Scientist: A phenylalanine at the end of a short helix marks this site on the target, a peptidase S24/S26A/S26B/S26C domain-containing protein from Bacillota. The design is a 93-residue minibinder.

The target sequence is: MLADYLGVTTSELLGEASGSSSAGIRIPVLGTIPAGIPLEAIEDILDWEEIPAAWGSGDRQYFGLRVRGDSMYPRYLEGDTVILRKETTCESGDDCAVLVNGDAATLKQVMIRGDGSLELRPTNPAYPPRIYSPAEIESFPVQIIGVVVELRRKIK

The starting binder is: SKEQIRLFREALEKGELGRAIGIGNLQVNKYKRDPSLITEDVLEMFIEFINGLREYAKRASPKERKRIEKVVDYREKFIEEIKEILLEQELSQ

The two are predicted to dock like this:
């Protein structure tokens, strides 16, 4: 019986408070996100996660991404799942899924500079940041496809 | 528009299919965000993007060809949206 006391997360509490008894919505956890394919058409689905139904209000869309590699250590570990809100812009300092130069999407902290340049920062200090001028944003190109809103990590 | 076509063609000449697709996708996002910026030149730009991808597909691998087919399908749908917007602009004169 008392497993209920141990199983309640902040997300579950928020969902119950906002959604009464409704089930959440399921979103796909994507592996590789290639450039130019709509998120809805991506076939590399590794898992499914549930988010509160209230998150979908206002036509907001979400997807999950499995973290690979260590460029975002220690904030994100390989095997983590991040939940992202689908966005084409962000606030400076947000962690984002980004497409650069036609390569598959990666996670970076995005800093927006006063001249419109974007600085893409791995959170692991062993990896250098890269700054893209407004011209480079157009020519590589550099595209934001989502903003990280939640980290899910299985400990046991 | 002419600069984006040049960047797109340069990417295809270098065999950088992902970059060429990304250049086009960046433009889709721009004009979806602000459709008031759509002009006849924008329509021509997207037609050039589709034509370039189809020409590249003739020499592409089966995997690349499959990717191009999906992208072109989505771009053709957007071109039809552009045509409708241009017609509405003309009729509201």
């Amino acid at each position: 019986m008392l497993a209920d006391y141990l199983g309640v997360t902040t997300s579950e509490l928020l969902g119950e408070a906002s959604g009464s008894s409704s089930a959440g919505i399921r979103i796909p956890v994507l592996g590789t996100i290639p450039a130019g394919i709509p998120l809805e058409a991506i076939e590399d689905i590794l898992d499914w996660e549930e988010i509160p139904a209230a998150w979908g209000s206002g036509d907001r869309q979400y997807f999950g991404l499995r973290v690979r590699g260590d460029s975002m250590y220690p904030r994100y570990l390989e095997g983590d799942t991040v939940i992202l809100r689908k966005e084409t812009t962000c606030e400076s300092g947000d962690d984002c899924a980004v497409l650069v130069n036609g390569d598959a999407a990666t996670l970076k902290q995005v800093m927006i500079r006063g001249d419109g340049s974007l600085e893409l920062r791995p959170t692991n200090p062993a990896y250098p940041p890269r700054i893209y001028s407004p011209a480079e944003i157009e020519s590589f190109p550099v595209q934001i496809i989502g903003v990280v809103v939640e980290l899910r990590r299985k400990i046991k | 528009s002419k600069e984006q076509i040049r960047l797109f063609r340069e990417a295809l000449e270098k065999g950088e299919l992902g970059r060429a697709i990304g250049i086009g996708n960046l433009q889709v996002n721009k004009y979806k965000r602000d459709p008031s910026l759509i002009t006849e030149d924008v329509l021509e730009m997207f037609i050039e993007f589709i034509n370039g991808l189809r020409e590249y597909a003739k020499r592409a691998s089966p995997k690349e060809r499959k990717r191009i087919e999906k992208v072109v399908d989505y771009r053709e749908k957007f071109i039809e949206e552009i045509k409708e917007i241009l017609l509405e602009q003309e009729l509201s004169q």

Colleague: All structures and outcomes here are computed, and none is confirmed by experiment. Each mutant is built on, and compared with, the best so far, the working design.

Scientist: Could Arg19Thr/Arg33Gly, in the binder's second helix, boost affinity?

Colleague: No, predicted binding falls sharply. Arg19 lies against target Asn101 and Phe140 and hydrogen-bonds to the Ser139 backbone, while Arg33 only grazes target Thr88 and Thr89. The mutant cannot be placed reliably on the target. Losing Arg19 is the likelier cause, though the pair doesn't isolate it.

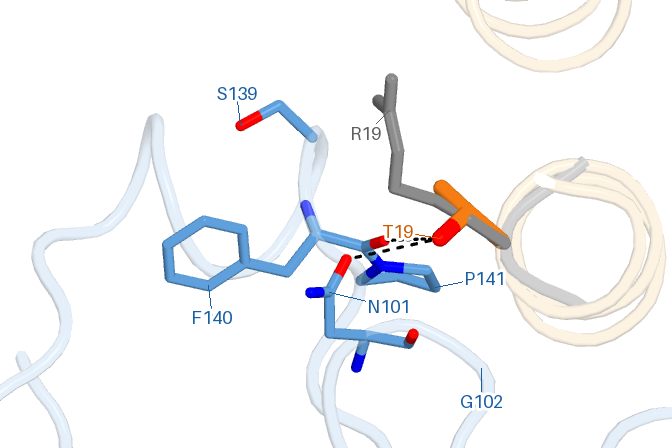
Arg19Thr near target Asn101, Ser139 and Phe140, with the old side chain gray, the new one orange and target residues blue. These views use one predicted model apiece and draw its polar contacts as dashes; the text counts only contacts that most of the models share.

Scientist: True or false: Ile23Leu, in the same helix, strengthens binding.

Colleague: False; predicted binding is essentially unchanged. Leucine keeps isoleucine's contact with target Pro141 and adds Ser139, but the similarly sized hydrophobic side chains seem interchangeable. Ile23 stays.

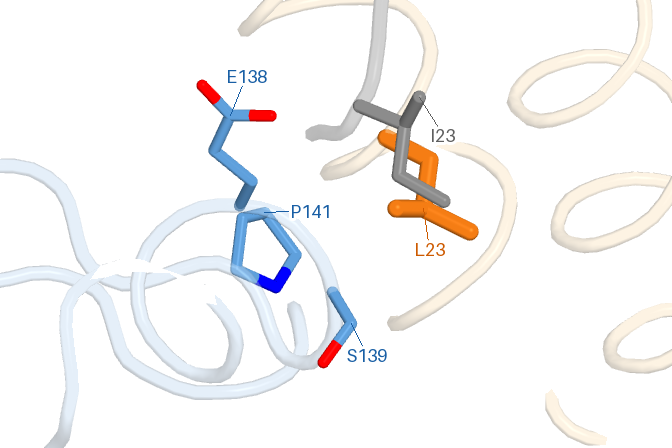
Ile23Leu beside target Glu138, Ser139 and Pro141.

Scientist: Is it true that Arg67Thr, in the fourth helix, weakens binding?

Colleague: No, modelled binding is comparable. Arginine brushes target Ala35, and threonine brushes Ile37. Neither really engages that loop, so there is apparently little to lose. Arg67 stays.

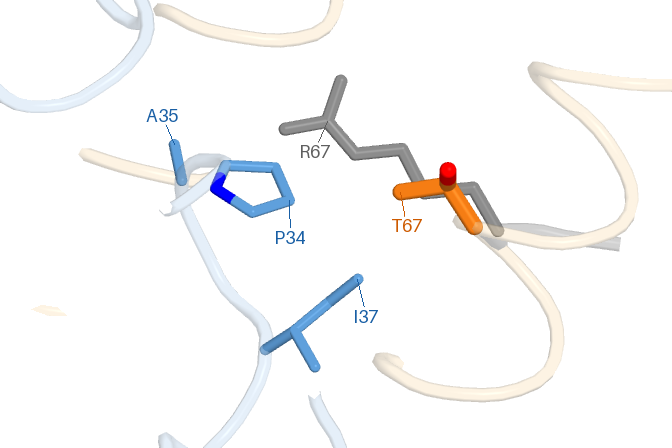
Arg67Thr beside target Pro34, Ala35 and Ile37.

Scientist: If the binder carried Arg19Tyr, would binding get stronger?

Colleague: No, it is predicted to weaken greatly, with no dependable bound arrangement. An aromatic ring might seem a good neighbor for target Phe140, but it probably cannot reproduce arginine's flexible reach to the Ser139 backbone.

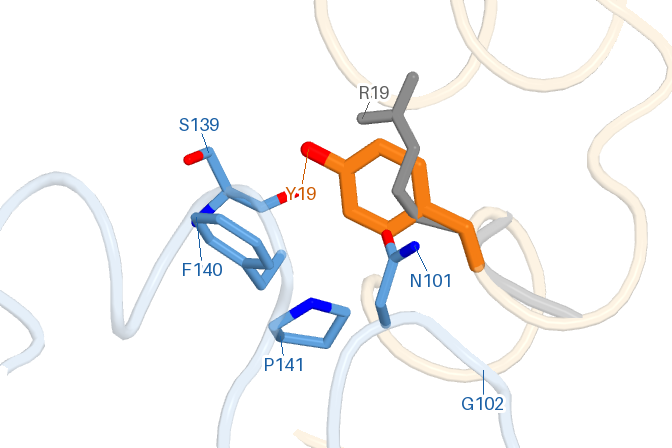
Arg19Tyr laid onto the earlier design's pose, near target Asn101, Ser139 and Phe140.

Scientist: Could Arg19Glu boost affinity?

Colleague: No, predicted binding drops steeply, and again no convincing complex forms. Glutamate is shorter, oppositely charged and unable to donate a hydrogen bond to a backbone carbonyl, which may explain why it cannot replace arginine at target Ser139.

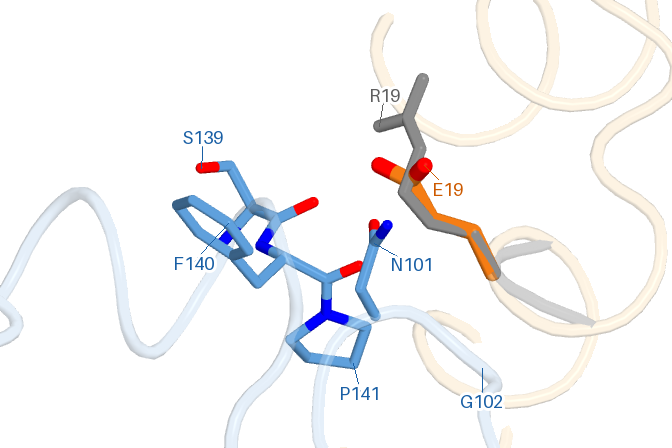
Arg19Glu laid onto the earlier design's pose, near target Asn101, Ser139 and Phe140.

Scientist: True or false: Gly18Lys/Arg67Tyr strengthens binding.

Colleague: True, computed binding improves greatly, and this becomes the working design. In the second helix, Lys18 rests against target Gly102, which glycine hardly reaches. Tyr67 lies against target Pro34 and Ile37 and hydrogen-bonds to the Ala35 backbone; a ring with a polar tip plausibly suits this hydrophobic loop. Binder Arg19 also gains a hydrogen bond to the target's Phe140 backbone, and binder Gln27 one to Glu138. The credit can't be divided from this mutant alone.

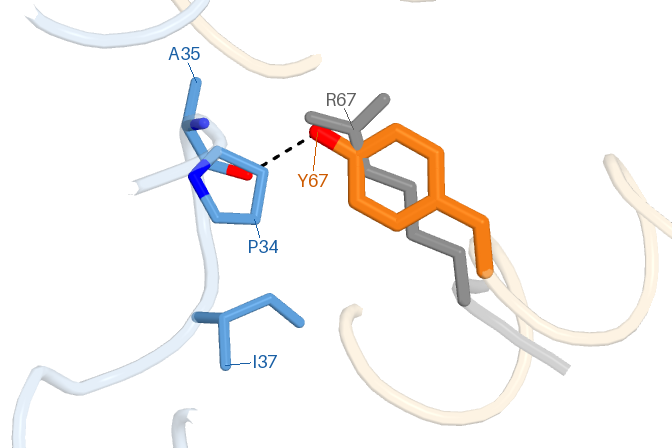
Arg67Tyr beside target Pro34, Ala35 and Ile37.

Scientist: Is it true that Tyr67Ile binds more poorly than the working design?

Colleague: Yes, far more poorly in the prediction. Isoleucine gives up tyrosine's contacts and only skims target Gly36. Binder Lys18 shifts from target Gly102 to Ala35, while binder Arg19 and Ile21 lose Asn101 and Ala35, respectively. Hydrophobicity alone seems insufficient here.

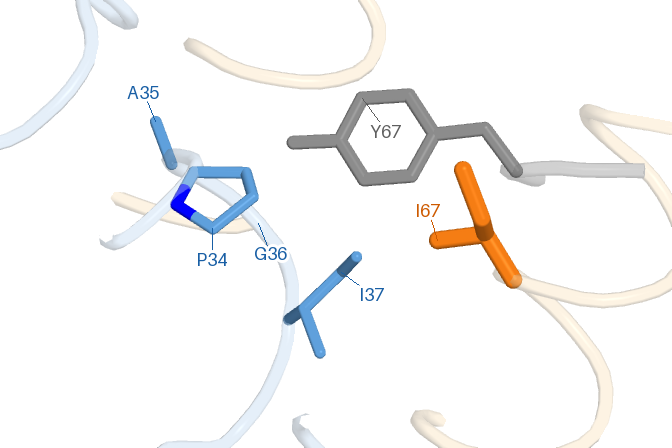
Tyr67Ile beside the target loop from Pro34 to Ile37.

Scientist: If the fourth helix carried Lys70Phe, would binding get stronger?

Colleague: No, it is expected to weaken greatly. Lysine leans on target Ile37, whereas phenylalanine scarcely meets it, and binder Arg19 loses its bond to the Phe140 backbone. A flexible chain may fit better than a rigid ring. Phenylalanine also rules out the salt bridge to target Glu43 seen in the starting design.

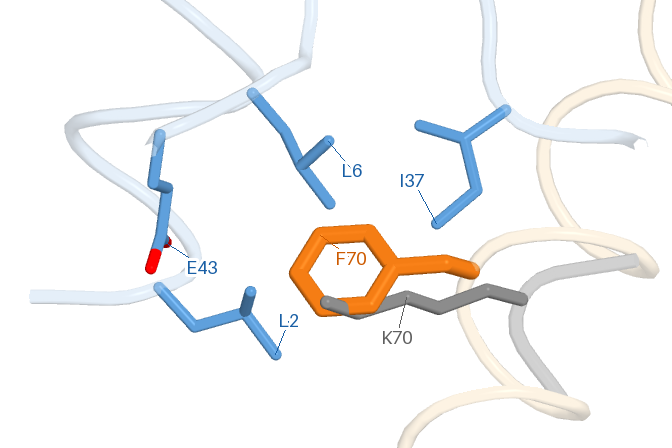
Lys70Phe with target Leu2, Leu6, Ile37 and Glu43.

Scientist: Could Ile21Phe/Tyr67Glu boost affinity?

Colleague: No, predicted binding declines. Position 21, in the second helix, trades target Ala35 for Gly36 and Ile37. Glu67 keeps Ile37 but loses Pro34 and the Ala35 hydrogen bond. Binder Asn25 and Val71 both leave target Gly36, and Asn25 loses its bond to Gln143. Either substitution could be responsible.

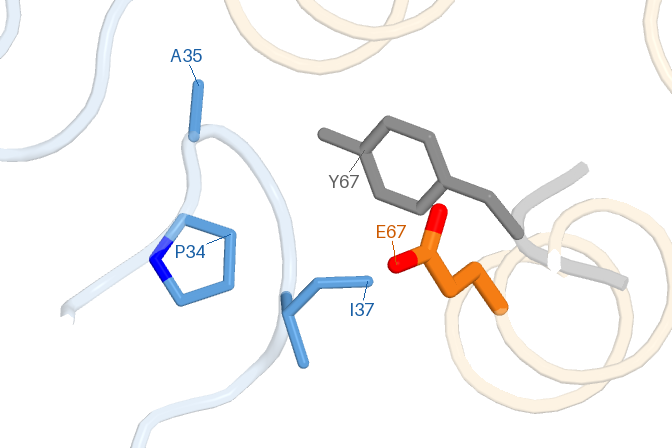
Tyr67Glu beside target Pro34, Ala35 and Ile37.

Scientist: True or false: Tyr67Gly strengthens binding.

Colleague: False; modelled binding gets weaker. Glycine makes no lasting contact, and binder Arg19 and Gln27 lose their hydrogen bonds to target Phe140 and Glu138. With Lys18 still present, this suggests tyrosine matters in itself. The contacts don't settle why glycine costs less than isoleucine.

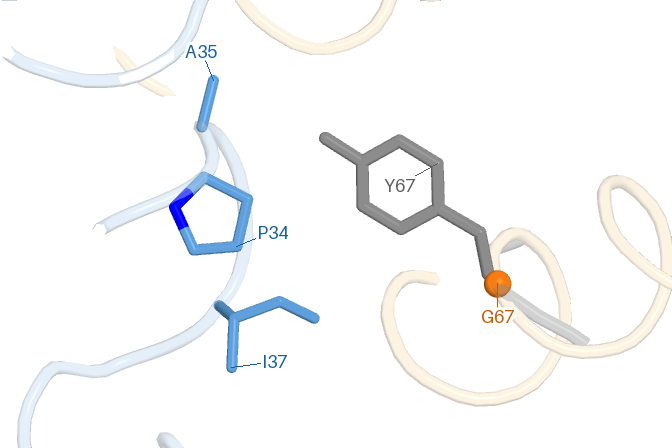
Tyr67Gly beside target Pro34, Ala35 and Ile37.

Scientist: Is it true that Asn25Ser, in the second helix, weakens binding?

Colleague: No, it is predicted to bind more strongly, and Ser25 joins the working design. Asparagine touches target Gly36 and hydrogen-bonds to Gln143; serine instead bonds to the Gly36 backbone. Glycine leaves its backbone accessible, and a small hydroxyl-bearing side chain probably suits that close approach.

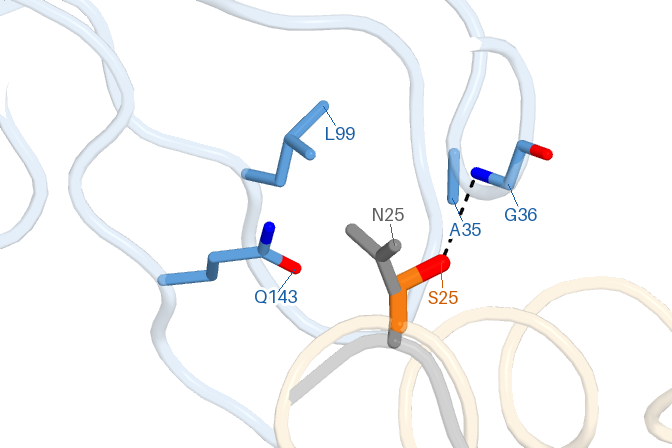
Asn25Ser with target Ala35, Gly36, Leu99 and Gln143.

Scientist: If the binder carried Ile23Tyr, would binding get stronger?

Colleague: No, computed binding weakens instead. Tyrosine keeps target Pro141, adds Ser139 and Phe140, and hydrogen-bonds to the Ser139 backbone. Binder Arg19 also gains a bond to Asn101, but binder Leu7 loses its contact with Ser139. Since leucine is tolerated at position 23, the larger ring may crowd its neighbors. More contacts need not mean a better fit.

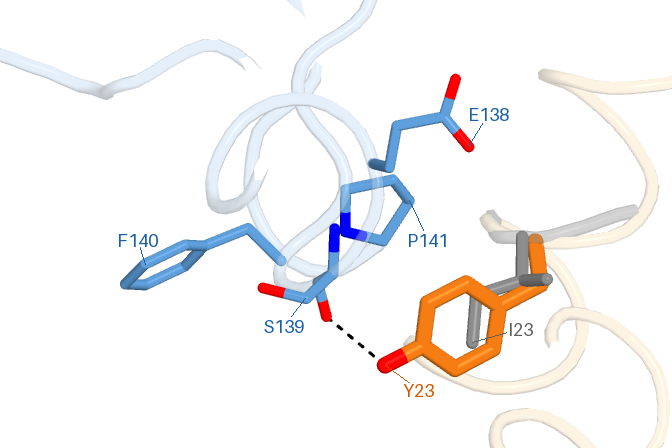
Ile23Tyr beside target Glu138, Ser139, Phe140 and Pro141.

Scientist: Could Glu90Ala, late in the fourth helix, boost affinity?

Colleague: No, predicted binding stays level, presumably because neither side chain consistently reaches the target. Glu90 stays.

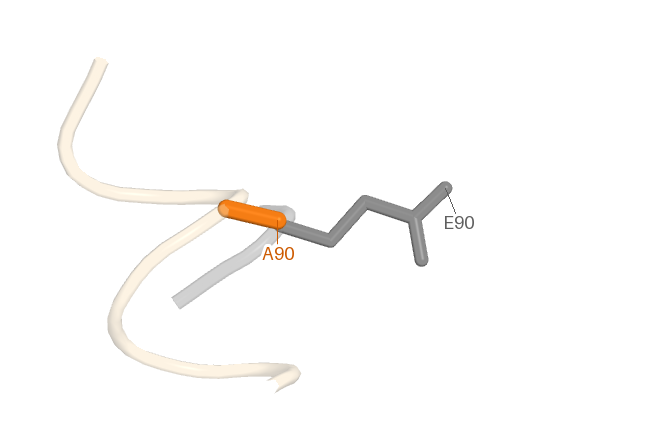
Glu90Ala, with no target residue close enough to be drawn.

Scientist: True or false: Lys18Gly/Tyr67Arg strengthens binding.

Colleague: False; restoring these starting residues makes predicted binding much weaker. Gly18 has only glancing contact with target Ala35, Asn101 and Gly102. Arg67 bonds to the Ala35 backbone but lacks the packing against Pro34 and Ile37. Binder Arg19 and Arg33 also lose hydrogen bonds to target Phe140 and Thr88. The Ala35 bond alone apparently cannot preserve the pair's benefit.

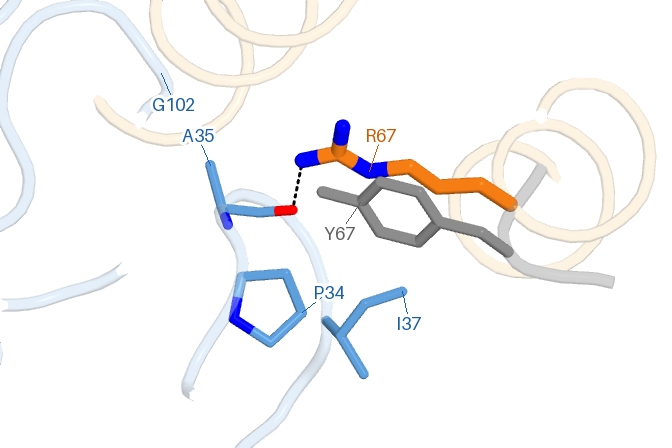
Tyr67Arg with target Pro34, Ala35, Ile37 and Gly102.

Scientist: Is it true that Ser25Phe/Val71His binds more poorly than the working design?

Colleague: Yes, the modelled loss is large. Phe25 meets target Gly36 and Leu99 but forfeits serine's hydrogen bond. In the fourth helix, His71 keeps valine's Gly36 contact and adds Ile37. Binder Ile21 loses Ala35, Tyr67 loses Pro34, and Arg19 loses its Phe140 backbone bond. The added bulk may push the target loop away, though neither substitution can be singled out.

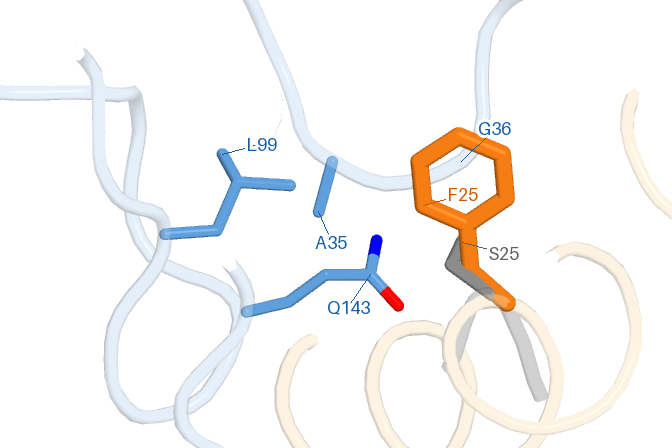
Ser25Phe with target Ala35, Gly36, Leu99 and Gln143.

Scientist: If the second helix carried Asn29Asp, would binding get stronger?

Colleague: Yes, it is predicted to strengthen, and Asp29 is kept. It retains asparagine's contact with target Thr88 and adds a hydrogen bond to Gln143, while binder Leu26 gains contact with Ile137. The carboxylate has nearly the same shape and is probably a better acceptor for the glutamine's amide.

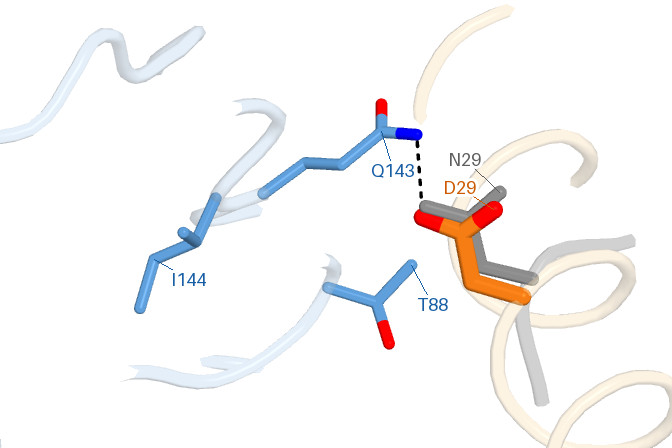
Asn29Asp with target Thr88, Gln143 and Ile144.

Scientist: Which design is best overall?

Colleague: The one carrying Gly18Lys/Asn25Ser/Asn29Asp/Arg67Tyr, which has a confidently modelled interface and is predicted to bind far better than the start.

Its sequence is: SKEQIRLFREALEKGELKRAIGIGSLQVDKYKRDPSLITEDVLEMFIEFINGLREYAKRASPKERKYIEKVVDYREKFIEEIKEILLEQELSQ

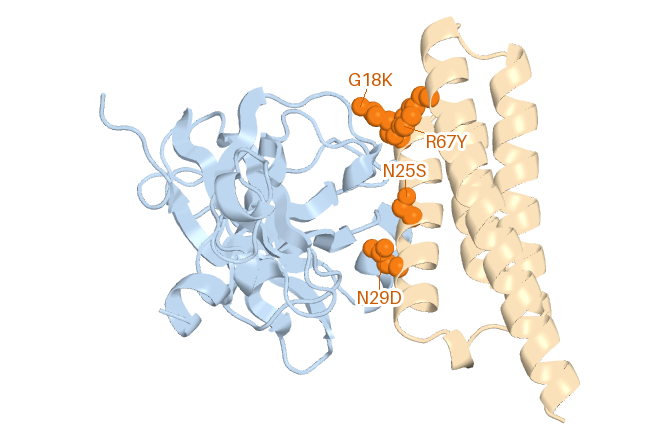
The final complex, with the target pale blue, the binder pale orange and side chains that differ from the start as orange spheres.

Scientist: What does this target want from a binder?

Colleague: The predictions favor an interface carried mainly by the second and fourth helices, combining close packing with hydrogen bonds to the target's backbone. On the second helix, they favor Arg19 reaching target Ser139 and Phe140, a medium aliphatic residue at 23 against Pro141, a small serine at 25 bonding to Gly36, and aspartate at 29 for Gln143. Lys18 belongs to the favored design, though its own contribution is never isolated.

On the fourth helix, they favor tyrosine at 67, against the target loop from Pro34 to Ile37, and a flexible, positive lysine at 70, by Ile37 and Glu43. They argue against tyrosine or glutamate at 19, isoleucine or glycine at 67, aromatic rings at 23 or 70, and enlarging 25 and 71 together.